Mutating a minibinder against 30S ribosomal protein S8

The target is 30S ribosomal protein S8: MRHDLVADMFCGIKNAEMIGKKDCLTPSSKVIESVLDIMKKQNYIGDFTKIKDGKGDKIKVNLIGNINDCNIIKPRFAVKKNEFFTWEKKYLPANNVGILILTTSKGIMDQKEAKVKDTGGRLIGFVY

The starting binder, our first baseline, is: DKEKIRKMLIILKESKQEEAREIYREIDEARERGDEKRAEELIALRRQRLEEFVIIARILDSMLQ

Computed backbone of the complex, before any changes:
């Protein structure tokens, strides 16, 4: 049973990107919207729009071919503010390639912003 | 020398990423004209370029050790 909507979002985007689709549909939630906003700001996806269908909202995500891979990270490992390099090395293919997305006390952000804000958090996923 | 090789690998890595983005656009164009066979070929080619990008990125990291 699928209870992790964020995992569904990453899986849907990864699969659609792998086969060259123009767009895909993801579940809608506050967390998903925040993650998509980060991915758009970092130029991994195009625009996304919420679609109301009366059953449960969905989000249409425009794909632009900038994703090599993305996935959920389970469990949501705690990351101290001085540990980002270790986790970047584990999930990203090389230095300065890709982003880690995490939840922090200051909101959902990528590891670049978390470093600037001098905060740790819990990992959600990666994109590169 | 090692520094010249490193610079060449950086250029090649960036080329693979750019090629993958170009192929992505070609997939859409092939589908719009109904050329599904070409679209499948392009999907496979893009995957190969992405794999090459990752391999080169990892080689570059190992040279900085």
């Amino acid at each position: 049973m699928r209870h992790d909507l964020v995992a569904d979002m990453f899986c849907g985007i990864k699969n659609a990107e792998m086969i060259g689709k123009k767009d895909c549909l993801t579940p809608s939630s506050k967390v998903i919207e925040s993650v998509l906003d980060i991915m758009k700001k970092q130029n991994y996806i195009g625009d996304f729009t919420k679609i109301k269908d009366g059953k449960g909202d969905k989000i249409k995500v425009n794909l632009i071919g900038n994703i090599n891979d993305c996935n959920i990270i389970k469990p949501r490992f705690a990351v101290k503010k001085n540990e980002f390099f270790t986790w970047e090395k584990k999930y990203l293919p090389a230095n300065n390639v890709g982003i880690l997305i995490l939840t922090t006390s200051k909101g959902i952000m990528d590891q670049k912003e978390a470093k600037v804000k001098d905060t740790g958090g819990r990992l959600i996923g990666f994109v590169y | 020398d090692k520094e010249k090789i490193r610079k060449m690998l950086i250029i090649l890595k960036e080329s693979k990423q750019e090629e993958a983005r170009e192929i992505y656009r070609e997939i859409d164009e092939a589908r719009e004209r109904g050329d599904e066979k070409r679209a499948e070929e392009l999907i496979a080619l893009r995957r190969q370029r992405l794999e090459e990008f990752v391999i080169i990125a990892r080689i570059l990291d190992s040279m900085l050790q």

All structures here are computed, and every statement about binding is a prediction drawn from a modeled interface, not a measurement.

Round 1 makes the mutation R47K in the binder's second helix, and predicted affinity is essentially unchanged. Arg47 only grazes target Met18, and Lys47 makes no lasting contact. Exchanging positive side chains on the fringe of the interface seems to matter little, and the baseline stays.

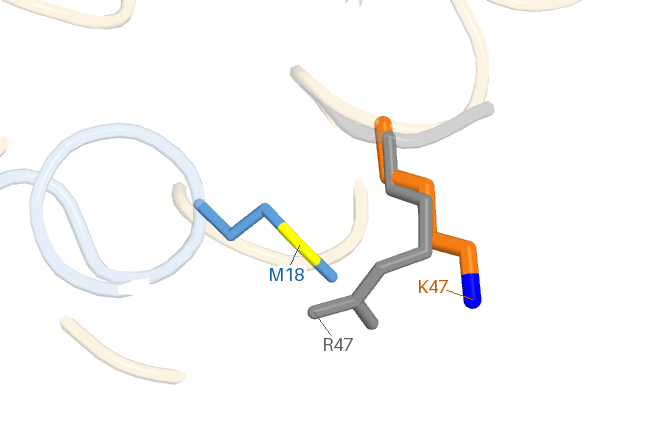
R47K beside target Met18, with the old side chain in gray, the new one in orange and the target residue in blue. These views use one predicted model apiece and draw its polar contacts as dashes; the text counts only contacts that most of the models share.

Round 2 tries A57K, also in the second helix, and the variant is predicted to bind far more weakly. Ala57 lightly touches target Ala94, whereas with lysine the binder cannot be placed reliably. A long, charged side chain may not fit here, so alanine stays.

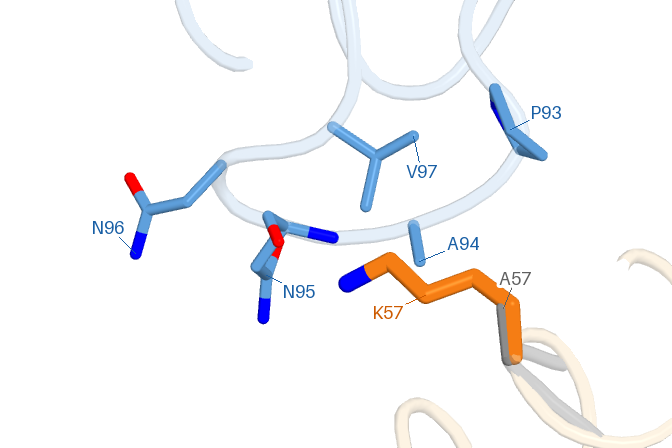
A57K laid onto the baseline pose, near target residues Pro93 to Val97.

In round 3, Y24M+F53R makes predicted binding much weaker. Tyr24, in the binder's first helix, rests against target Glu17, Gly20, Leu63, Ile64 and Gly65 and hydrogen bonds to the Lys21 backbone. Phe53, in its second helix, covers target Val97. The variant has no dependable bound model. Lost aromatic packing is a plausible cause, but neither mutation can be blamed individually. Both are dropped.

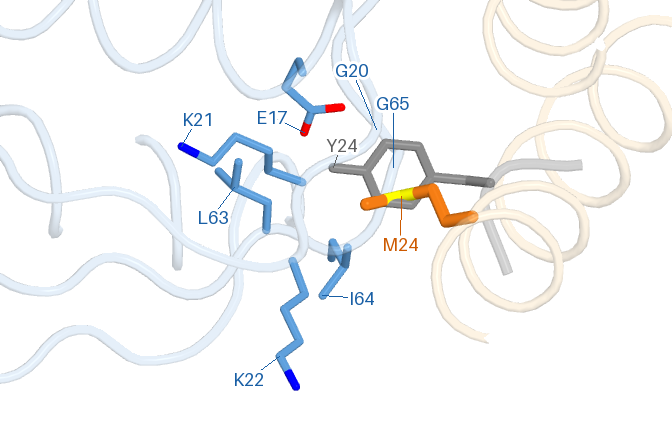
Y24M among target Glu17, Gly20 to Lys22 and Leu63 to Gly65.

Round 4 tests A57G, and predicted affinity is lower. Gly57 still brushes target Ala94, and now Asn96 and Val97. Elsewhere the binder gains contacts with target Lys21 and Pro93, while its Arg46 loses a hydrogen bond to the target's Glu17 backbone. These mixed changes give no clear explanation, though glycine's flexibility may destabilize the helix. Alanine is retained.

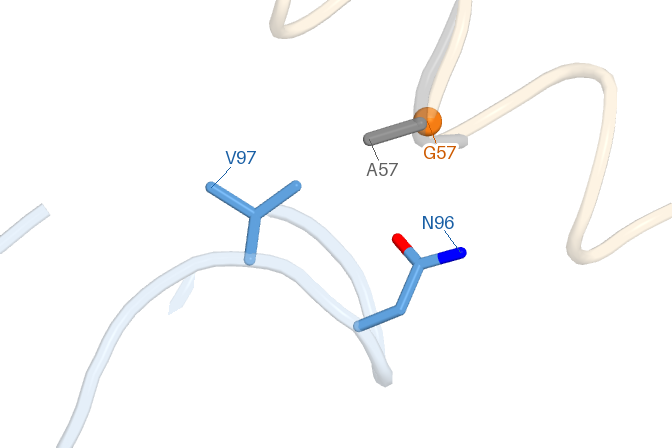
A57G near target Asn96 and Val97, with the old binder laid onto the new pose.

With D61L in round 5, the binder is predicted to bind much more weakly. Asp61, near the end of its second helix, lies against target Ala94 and hydrogen bonds to the Asn95 backbone. Leucine's side chain cannot form that bond, which may be why no convincing complex emerges.

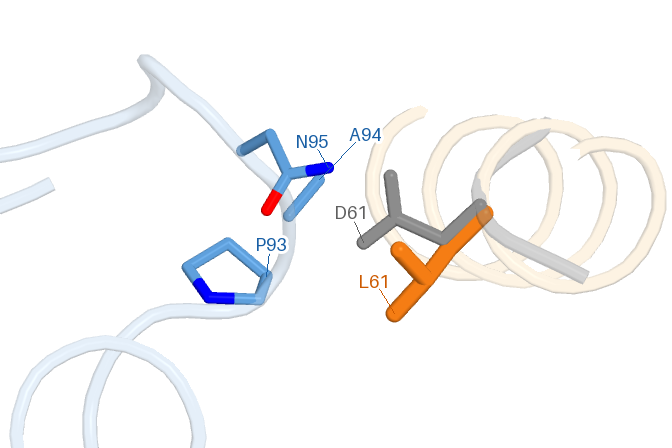
D61L laid onto the baseline pose, beside target Pro93, Ala94 and Asn95.

Round 6 tries D61H instead, and predicted binding is weaker than the baseline's. His61 keeps the packing against target Ala94 but loses the bond to Asn95. Polarity alone appears insufficient, perhaps because the rigid ring holds its nitrogens in unsuitable places. Asp61 remains.

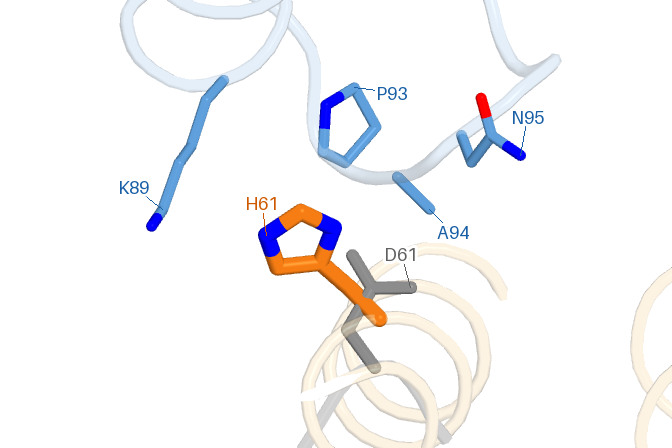
D61H with target Lys89, Pro93, Ala94 and Asn95.

Round 7 brings D61Q, and this variant is predicted to bind more tightly. Gln61 preserves both the packing on target Ala94 and the Asn95 backbone bond, suggesting that the position needs a polar group able to reach that backbone. Binder Gln17 and Arg21 also gain contacts with target Asn66, and binder Ala57 settles against target Pro93, so the benefit may be distributed. D61Q enters the baseline.

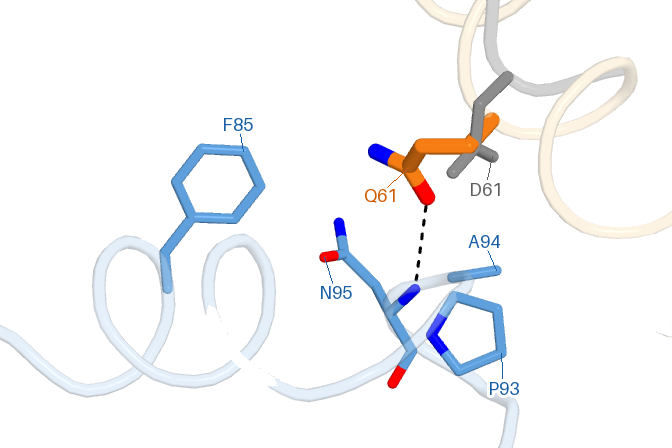
D61Q with target Phe85, Pro93, Ala94 and Asn95.

In round 8, Q17E in the first helix leaves predicted affinity far lower. Gln17 hydrogen bonds to target Asn68 and the Asn66 backbone. The glutamate holds no stable contact, and binder Arg21 loses its grip on Asn66 too. Glutamate has nearly glutamine's shape, but its charged end cannot donate a hydrogen bond, which probably matters here. The mutation is discarded.

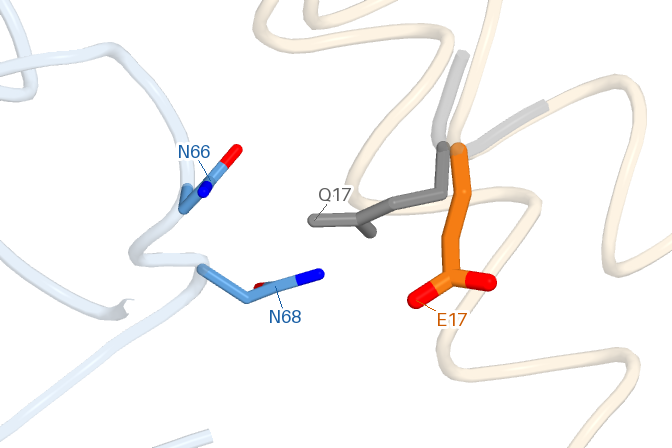
Q17E near target Asn66 and Asn68.

Round 9 introduces D28Q in the first helix, and predicted binding is stronger. Like aspartate, Gln28 leans on target Lys22, but the longer side chain also hydrogen bonds to the target's Gly20 backbone. This may outweigh the losses elsewhere: backbone bonds from binder Gln17 and Arg31 to target Asn66 and Gly20, respectively, and the packing of binder Ala57 on target Pro93. D28Q is carried forward.

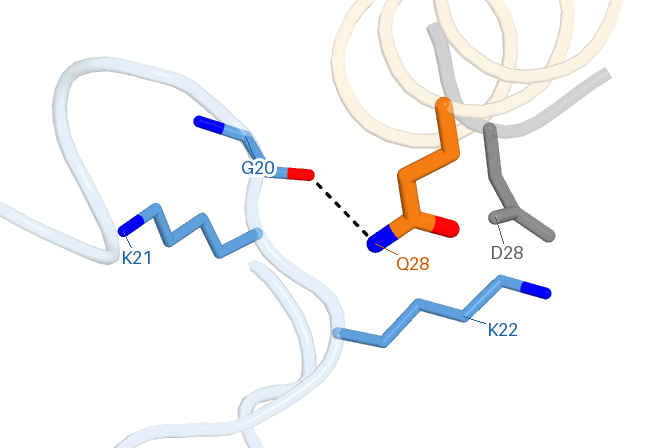
D28Q beside target Gly20, Lys21 and Lys22.

Round 10 makes L50Q in the second helix, and predicted affinity is higher. Leu50 simply rests against target Asn68. Gln50 keeps that contact and adds hydrogen bonds to Asn68 and the target's Ile67 backbone, so an amide seems to suit this polar patch. Meanwhile binder Tyr24 gains a bond to the target's Leu63 backbone, and binder Gln28 loses its bond to target Gly20. The baseline takes L50Q.

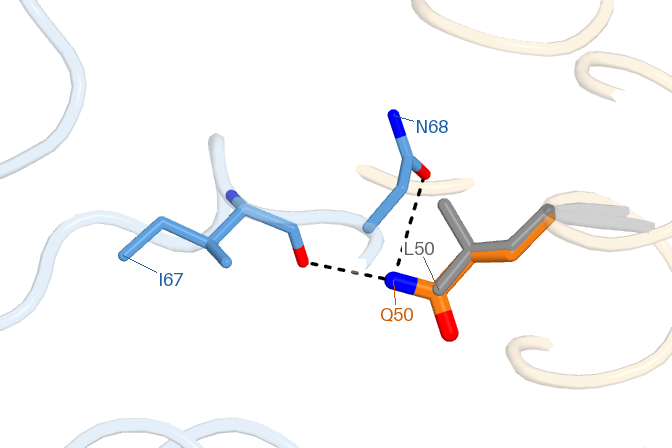
L50Q with target Ile67 and Asn68.

For R46L in round 11, predicted binding is far weaker. From the second helix, Arg46 forms a salt bridge with target Glu17 and hydrogen bonds to the backbones of target Glu17 and Gly65. Leu46 merely skims Glu17 and neighboring Met18, and binder Gln50 loses its bond to target Asn68. Added packing from the first helix apparently cannot replace this polar network, and arginine stays.

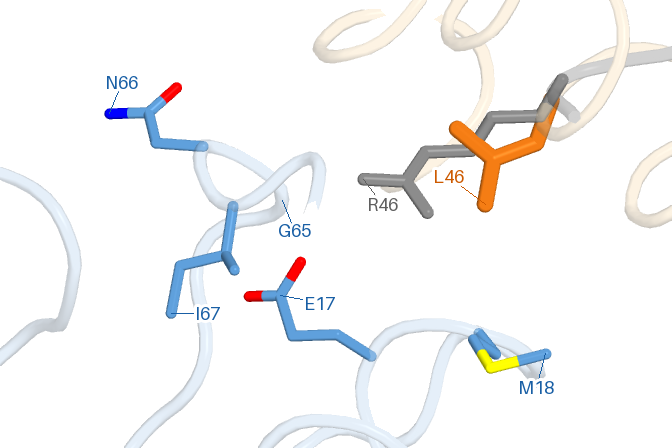
R46L among target Glu17, Met18 and Gly65 to Ile67.

Round 12 tests A57R, which is predicted to bind much more weakly. Ala57 sits just within reach of target Pro93, Ala94 and Val97, and arginine leaves the binding arrangement uncertain. As with lysine, size or positive charge is the likely obstacle. The baseline is unchanged.

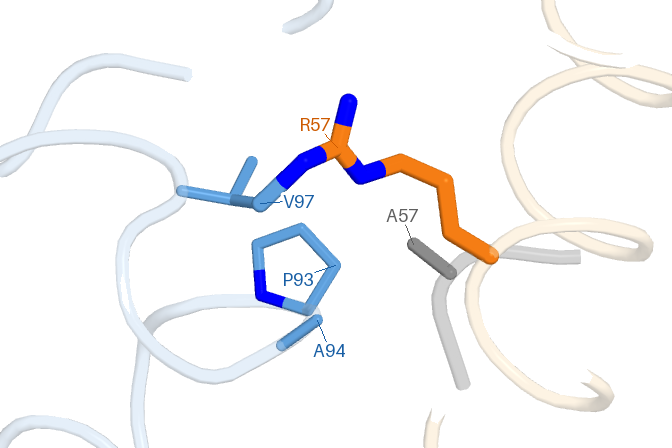
A57R near target Pro93, Ala94 and Val97.

Round 13 combines Y24F+E32D in the first helix, and the result is predicted to bind more tightly. Lacking the hydroxyl, Phe24 gives up backbone bonds to target Lys21 and Leu63, yet it stays against target Gly20, Leu63, Ile64 and Gly65 and adds Glu17. Asp32 keeps the salt bridge that Glu32 makes with target Lys22. Target Gly20 also gains packing from binder Ile27 and a backbone bond from binder Gln28. Neither mutation is tested alone, so the credit cannot be divided. Both are kept.

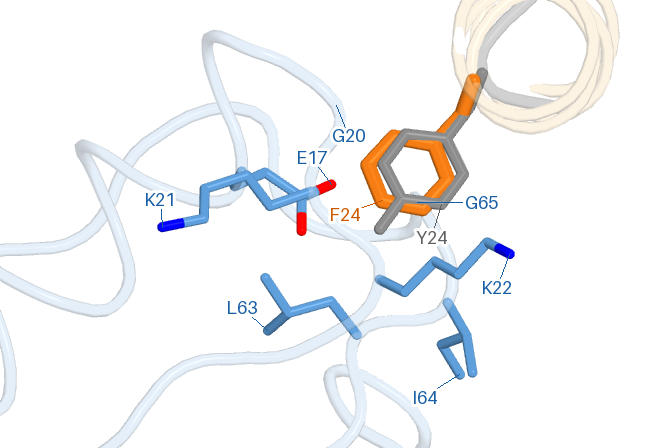
Y24F among target Glu17, Gly20 to Lys22 and Leu63 to Gly65.

In round 14, R58K leaves predicted affinity about level. Either side chain lies against target Pro93 from the second helix, presumably through the long aliphatic stem they share. The baseline keeps Arg58.

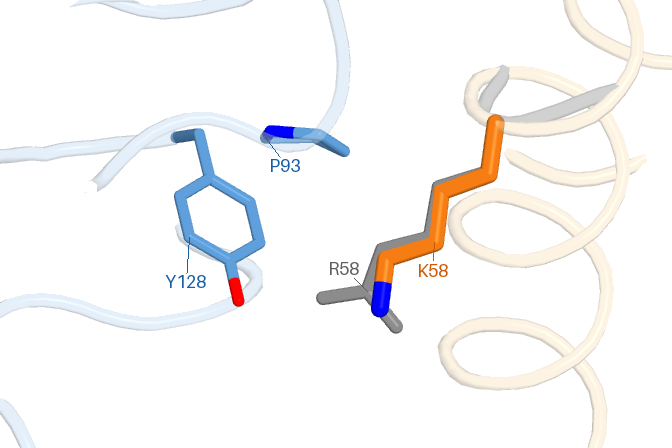
R58K with target Pro93 and Tyr128.

Round 15 tries F24L, and predicted affinity is lower. Of the target patch that Phe24 covers, Leu24 holds only Gly20. Binder Ile27 loses its packing there, and binder Gln50 and Gln61 lose hydrogen bonds to target Asn68 and Asn95, respectively. A broad ring seems to offer more than hydrophobicity alone, and Phe24 stays.

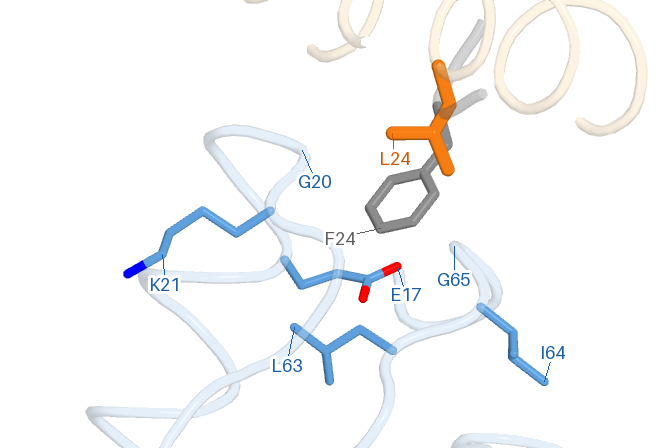
F24L among target Glu17, Gly20, Lys21 and Leu63 to Gly65.

Round 16 makes R31Y in the first helix, with much the same predicted binding. Arg31 hydrogen bonds to the backbone of target Ile19, which Tyr31 only brushes. That bond therefore appears to contribute little, and the mutation is not adopted.

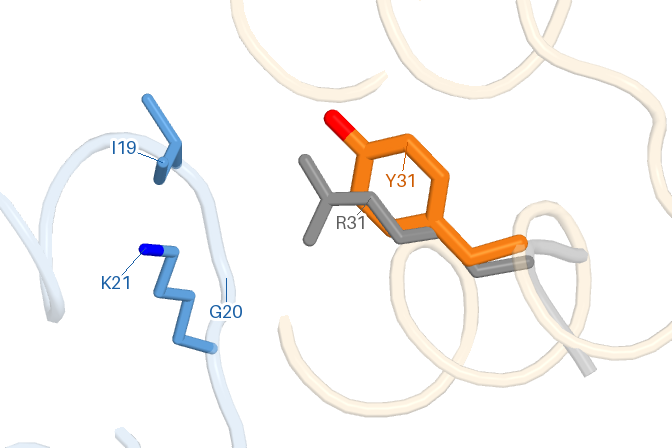
R31Y beside target Ile19, Gly20 and Lys21.

The best design carries Y24F+D28Q+E32D+L50Q+D61Q. Its interface is modeled with confidence, and it is predicted to bind far more tightly than the starting binder.

Its sequence is: DKEKIRKMLIILKESKQEEAREIFREIQEARDRGDEKRAEELIALRRQRQEEFVIIARILQSMLQ

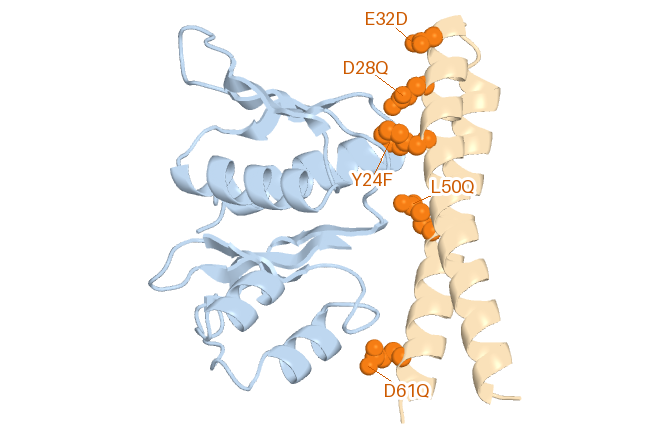
The final complex, with the target in pale blue, the binder in pale orange and the mutated side chains as orange spheres.

On the binder's first helix, the predictions favor an aromatic ring at position 24, spanning target Glu17, Gly20 and the Leu63 to Gly65 loop, with no need for a hydroxyl. Around it they favor a neutral amide at 17 for target Asn68 and glutamine at 28 for target Gly20 and Lys22. Either acidic residue at 32 pairs with that lysine.

On the second helix, they favor arginine at 46 for target Glu17, glutamine at 50 for target Ile67 and Asn68, alanine at 57, and glutamine at 61 for target Ala94 and Asn95. Binder Phe53 covers target Asn68 and Val97, though its contribution is never isolated. Much of this site consists of loops with accessible backbone, which seem to reward polar side chains of suitable reach.

The binder changes to avoid, going by these predictions, are glutamate at 17, losing the ring at 24, leucine at 46, leucine or histidine at 61, and glycine or a long positive side chain at 57. The substitutions tried at 31, 47 and 58 make little predicted difference.